User: The target is an ArsR-type helix-turn-helix protein from Clostridiaceae.

Target: MKDKVKLSTLEQIKAYSDPYRLRILTLLRNNGDAATVKEIADQLGEVPAKVHYHIKKLEKAGIVELIRTKEVKGIIAKYYYLTADRFEIVGENISEQAKQIYKSEVLNLVSDYYQNSRNDVIEALNSRIEDHNEGNISLTSRTLYLTKEEFEELNSLTREMFAKYEVKKKDAIPCHAFSVLCKTNPDDK

Starting minibinder: QESPFEAMIDKMMAELYESFDSDDFGFDLSAFVGFDPSPFTDDQMLRIIAVLRLAREVLRQRAERRQ

Structure prediction before any mutation:
């Protein structure tokens, strides 16, 4: 295993930045030894076909490699391991491509948060229509005018408020809470 | 040698993996949304991207379980 392997193409960068593939890499590093697709799948709680797909992507990118094979009861077991302790991006404009991927992922994550929250709210409203319990939802939208310090304070208070109630306890009702505080661009309006 | 950044990433990845395998779900990625990435190395950027993608996968799994 090398100390460092260089990644020079967008395909290699995308292969390395996938969260399931990083989970596979973390598992291999913690094991300290090569593993088969089945062993990886068992530890991840995934079907082998899904892990096999990801292992092939990592292999094509040069991030994992076939270390050895072993015949067990007429089946060829293939053992994979990391090619390096760490990976370095090299090449013109690759750092900028990574920044563009980051930006895209942030926007998509925000969109996914909204969609997930919307689905939870609609499901909750549908399942609780028959309840006699008033106040099943609190929904509001406000324009706030905050200094930089007040913005940071409000964010901190919100996190503290949520954290206080995130521990399961007896007789508690599970509730979905979704909060967004963002600075808007005043100059475009 | 493990930096404060790597410890933060490892901790967040672990928390997200726990959320992925649980019906209970909640995490706060405000530190990764809207910060300036210009001082980070390419490896740090890839780790941040992986955190964001894992969070999105957790959200997708919950959406797939909806009725």

Where is the site?

Reply: It is mostly helical, spanning the target's Ile13 to Arg29 and Ser95 to Glu123, with strand residues such as Ile89 alongside. Every structure and every verdict on binding here is predicted, not measured.

User: Taking the starting binder as the incumbent, what if I mutate its phenylalanine 35 to tyrosine and arginine 56 to leucine?

Reply: The candidate scores far below the incumbent, with no reliable pose. Phe35 rests against target Tyr102, while Arg56 forms salt bridges with target Glu105 and Asp112, which uncharged leucine cannot do.

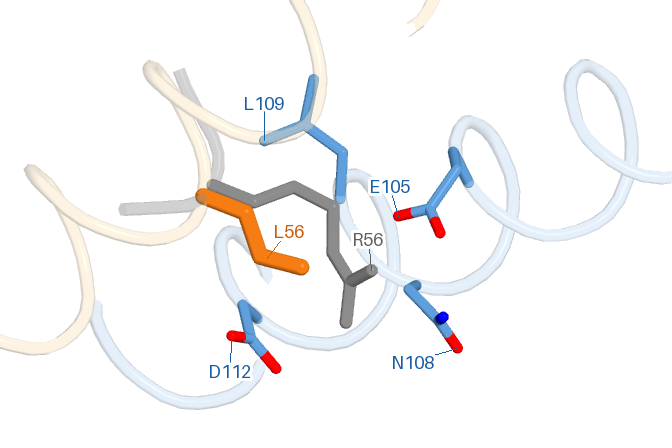
Arginine 56 to leucine near target Glu105 and Asp112, with the old side chain gray, the new orange and target residues blue. In every panel, a dashed line is a polar contact in that particular model; a bond that most other predictions lack is treated as absent in the text.

User: What about leucine 46 to tyrosine, leucine 54 to glutamine and arginine 56 to tyrosine?

Reply: This underperforms badly in silico and cannot be placed confidently. The original leucines meet target Ile13, Ile89 and Pro19. Bulk at 46, polarity at 54 or lost charge at 56 could each hurt.

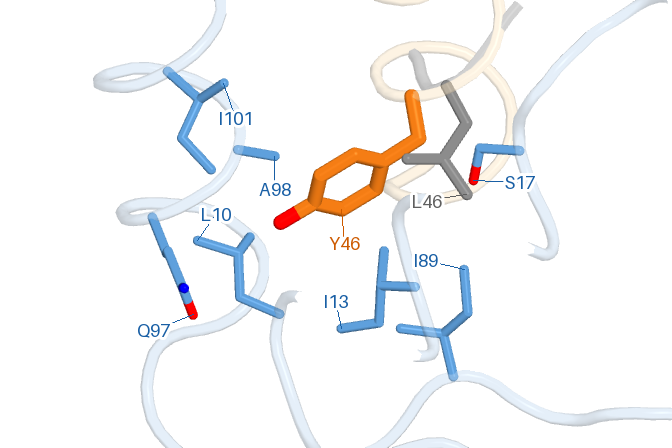
Leucine 46 to tyrosine near target Ile13, Ile89 and Ile101.

User: Phenylalanine 35 to tyrosine with arginine 56 to methionine?

Reply: It scores far lower, with no dependable pose. Methionine approaches arginine's length but lacks its charge, which may matter beside the target's acids, though Arg56 never changes alone.

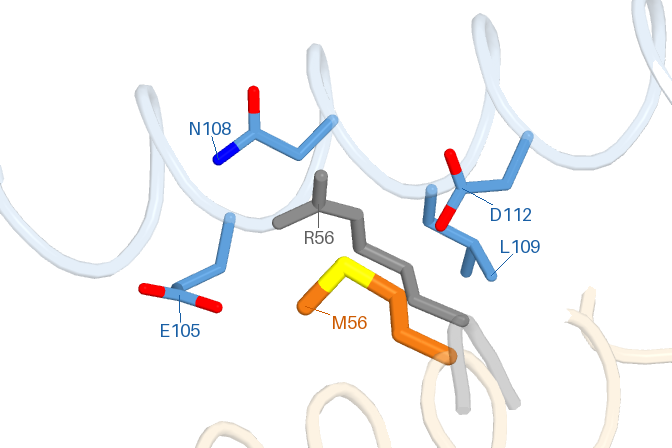
Arginine 56 to methionine near target Glu105 and Asp112.

User: Valine 33 to tyrosine, methionine 45 to isoleucine and isoleucine 49 to glycine?

Reply: The candidate underperforms in silico, and its placement is uncertain. Val33 touches target Val106, while Met45 and Ile49 cover target Ala98 and Tyr102. Glycine plausibly leaves a cavity and loosens the helix.

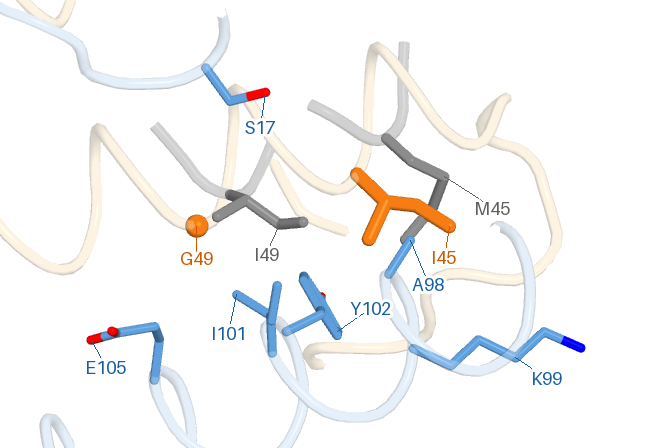
Methionine 45 to isoleucine and isoleucine 49 to glycine near target Ala98, Ile101 and Tyr102.

User: Phenylalanine 20 to threonine, alanine 55 to isoleucine and alanine 63 to leucine?

Reply: These score below the incumbent. All three original residues only graze the target. Ile55 now packs against target Leu109, but binder Phe27 and Leu59 lose packing around target Tyr113 and Asp112, perhaps outweighing that gain.

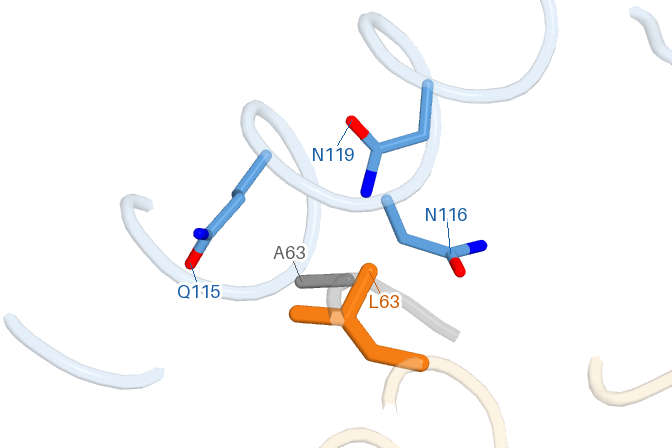
Alanine 63 to leucine near target Asn116 and Asn119.

User: Tyrosine 17 to phenylalanine, aspartate 24 to serine and phenylalanine 27 to methionine?

Reply: The score is about level. The binder loses a hydrogen bond to target Pro19's backbone, a salt bridge to target Lys168 and most of position 27's contact with target Tyr113. Binder Phe25 takes up packing on that ring, possibly compensating.

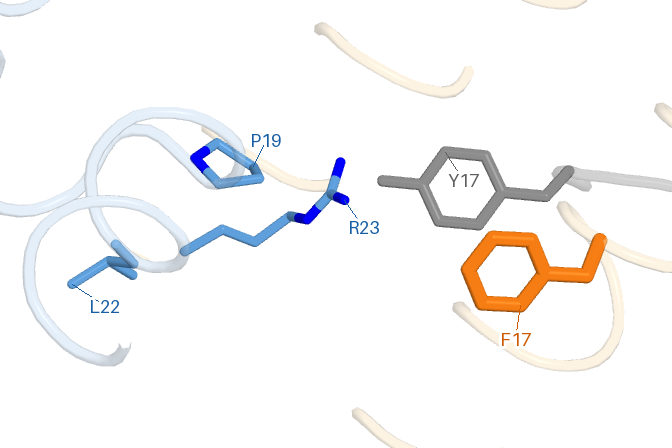
Tyrosine 17 to phenylalanine near target Pro19 and Arg23.

User: Phenylalanine 20 to tryptophan, leucine 46 to aspartate and glutamate 57 to aspartate?

Reply: It falls far below the incumbent, without a trustworthy pose. Phe20 and Glu57 have little target contact, so suspicion falls on placing a charge against the target's hydrophobic Ile13 and Ile89.

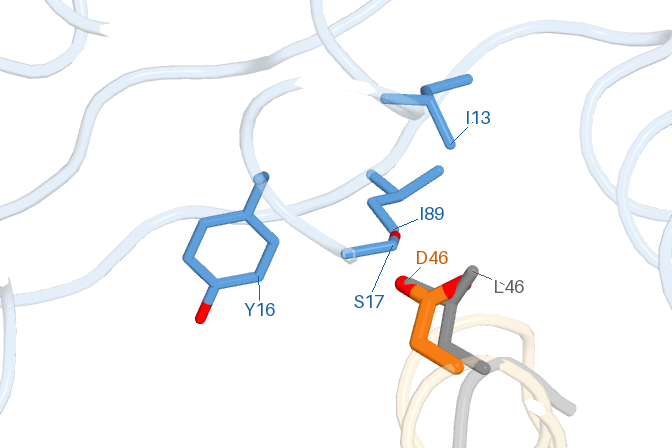
Leucine 46 to aspartate near target Ile13, Tyr16 and Ile89.

User: Alanine 31 to proline, aspartate 43 to glutamate and methionine 45 to leucine?

Reply: This outperforms in silico and becomes the incumbent, carrying all three forward. Glu43 keeps the hydrogen bond to target Tyr16, packs against it and, being longer, reaches target Phe87's backbone. Leu45 stays on target Tyr102, trading Ala98 for Lys99. Pro31 makes no lasting contact. The extra reach may help, but no mutation is isolated.

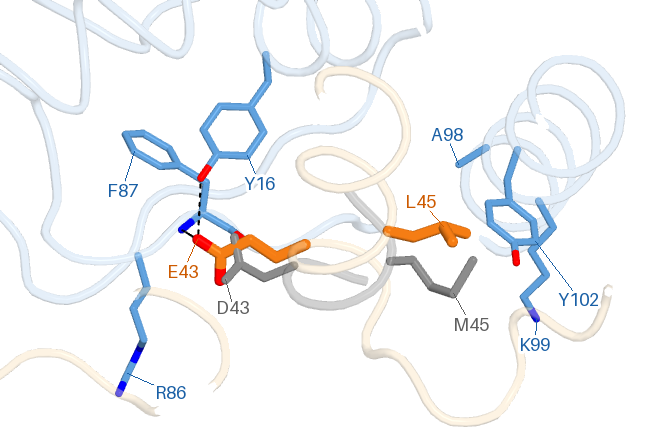
Aspartate 43 to glutamate and methionine 45 to leucine near target Tyr16, Phe87, Lys99 and Tyr102.

User: Isoleucine 49 to valine and leucine 59 to methionine?

Reply: The pair scores far below the new incumbent. The shorter Val49 loses target Ser17. Met59 keeps target Tyr113 but gives up Asp112 and Asn116, suggesting that shape matters even among similar hydrophobic residues.

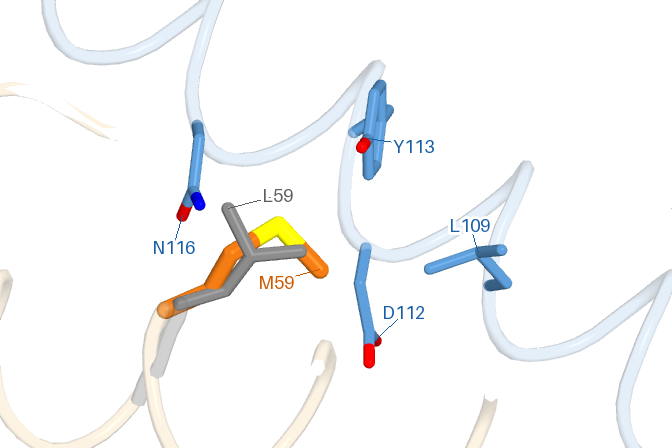
Leucine 59 to methionine near target Asp112, Tyr113 and Asn116, with the old binder overlaid on the new pose.

User: Glutamate 15 to isoleucine and leucine 54 to arginine?

Reply: This candidate scores above the incumbent and replaces it, keeping both mutations. Position 15 stays off the target, and Arg54 lies against target Pro19 as leucine does, so local contacts don't explain the gain. Elsewhere, binder Asp10 gains a hydrogen bond to target Thr26, and binder Phe25 reaches target Asn116 and His176.

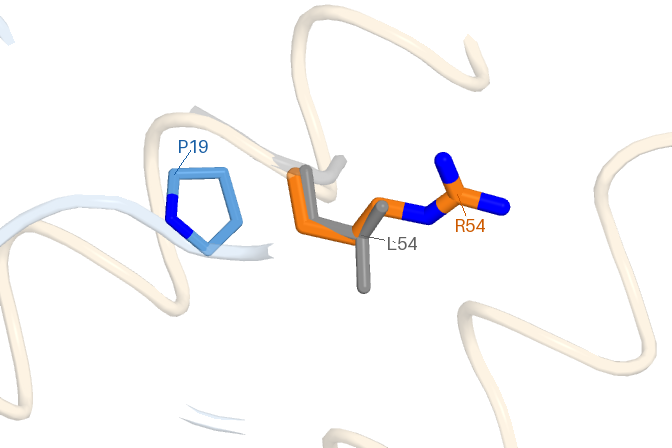
Leucine 54 to arginine beside target Pro19.

User: Aspartate 24 to glutamate, phenylalanine 25 to tyrosine and proline 37 to valine?

Reply: It underperforms in silico, and the pose moves. Tyr25 gains hydrogen bonds to the target backbone at Asn116 and Ser117 but leaves Tyr113. Val37 loses target Lys99, and position 24 still has no stable partner. The new bonds apparently fail to offset the losses.

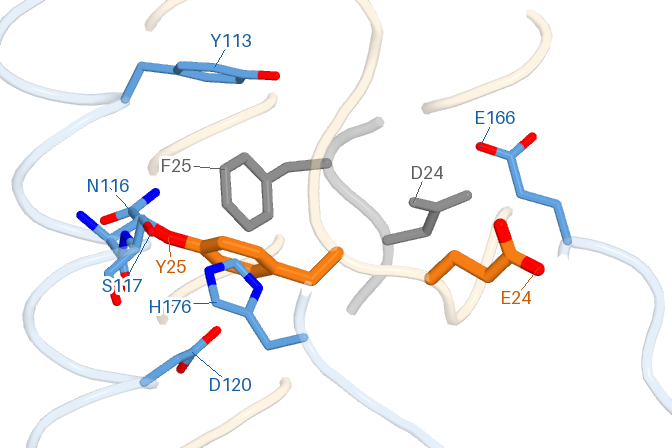
Phenylalanine 25 to tyrosine and aspartate 24 to glutamate near target Tyr113, Asn116 and His176.

User: Tyrosine 17 to glutamate, glutamate 57 to alanine and leucine 59 to methionine?

Reply: These score below the incumbent. Glu17 gains a salt bridge to target Arg23, but binder Arg54 now sits near that same positive charge, a possible repulsion. Ala57 loses a faint touch on target Pro19, and Met59 again misses target Asn116.

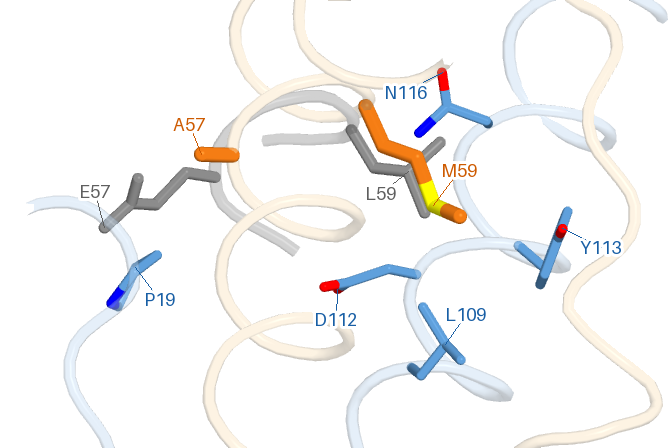
Leucine 59 to methionine and glutamate 57 to alanine, with target Pro19, Tyr113 and Asn116.

User: Valine 33 to glutamate with proline 37 to valine?

Reply: The incumbent outperforms it in silico. Glu33 leaves target Val106, and Val37 keeps target Tyr102 but loses Lys99. Removing proline may also relax the loop.

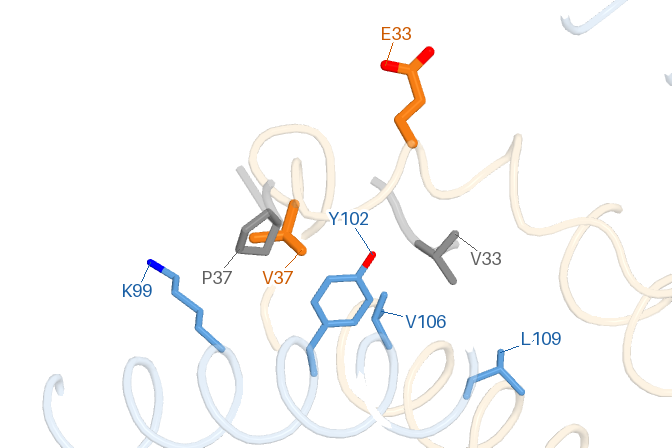
Proline 37 to valine and valine 33 to glutamate near target Lys99, Tyr102 and Val106.

User: Valine 33 to serine, aspartate 42 to glycine and arginine 53 to tyrosine?

Reply: The score drops far below the incumbent's. Ser33 loses target Val106, and Gly42 forfeits bonds to target Ser95 and Lys99. Tyr53 preserves packing but not the hydrogen bond to target Ser17 or salt bridge to target Glu105. Those polar losses are a likely cause.

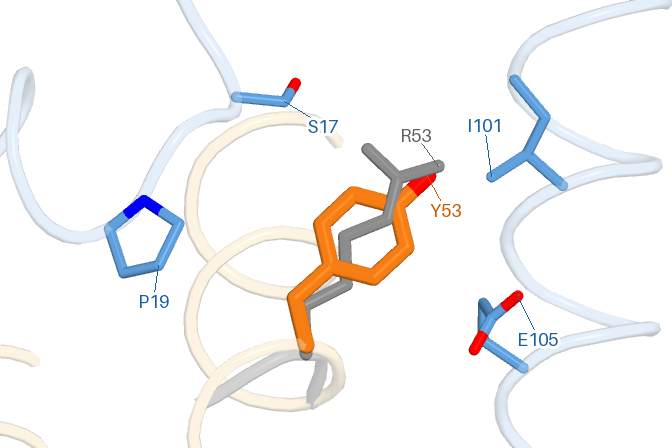
Arginine 53 to tyrosine near target Ser17, Pro19 and Glu105.

User: Aspartate 24 to glutamate with valine 33 to glutamate?

Reply: It roughly ties, so the incumbent stays. Glu33 again leaves target Val106, while Glu24 gains a salt bridge to target Lys168. Either that compensates, or Val33 matters little and replacing Pro37 explains the earlier pair's decline.

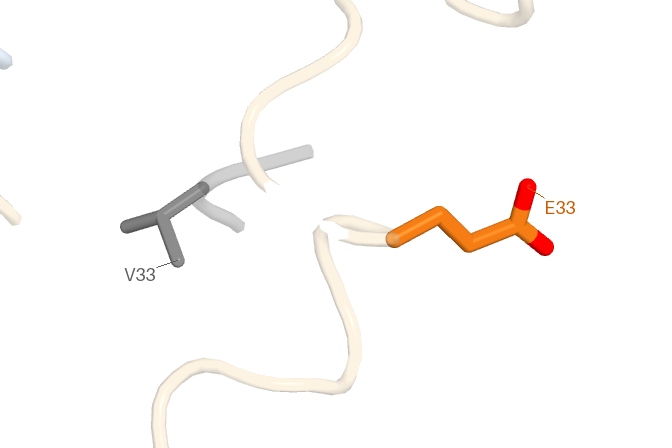
Valine 33 to glutamate, with the old binder overlaid on the new pose and no target residue near enough to draw.

User: Phenylalanine 35 to isoleucine, leucine 46 to glutamate and alanine 50 to threonine?

Reply: The candidate underperforms severely in silico. Ile35 only brushes target Tyr102, losing Phe35's packing on target Lys103, Val106 and Leu107. Positions 46 and 50 lose their hold around target Ile13, Ser17 and Leu22, where charge and added bulk probably fit poorly.

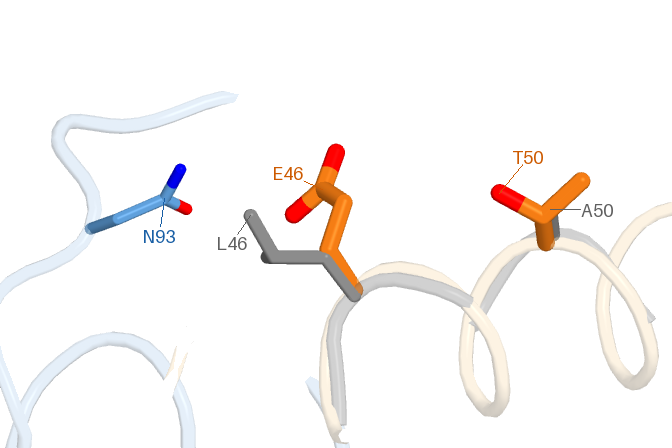
Leucine 46 to glutamate and alanine 50 to threonine near target Asn93, with the old binder overlaid on the new pose.

User: Which design is best overall?

Reply: The incumbent carrying Ile15, Pro31, Glu43, Leu45 and Arg54 scores far above the start, with a confidently predicted interface.

Its sequence: QESPFEAMIDKMMAILYESFDSDDFGFDLSPFVGFDPSPFTDEQLLRIIAVLRRAREVLRQRAERRQ

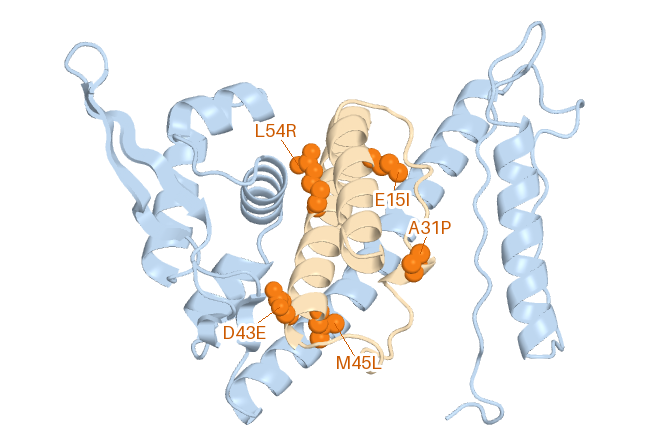
The whole final complex, with the target pale blue, the binder pale orange and changed side chains as orange spheres.

User: What does this target want from a binder?

Reply: The predictions favor a helix with closely fitted hydrophobic residues: Leu46 against target Ile13 and Ile89, Leu45 and Ile49 against target Tyr102, a small Ala50 by target Pro19, and Leu59 by target Tyr113. From the binder's loop, Phe25, Phe35 and Pro37 extend that packing.

They also favor matched polar partners: binder Arg53 and Arg56 for target Glu105 and Asp112, binder Asp42 for target Ser95 and Lys99, and binder Glu43 for target Tyr16 and the Phe87 backbone.

Since mutations come in groups, individual roles remain inferences. Still, the predictions argue against acidic or aromatic residues at binder position 46, shrinking 49, uncharged residues at 53 or 56, methionine at 59 and valine at 37.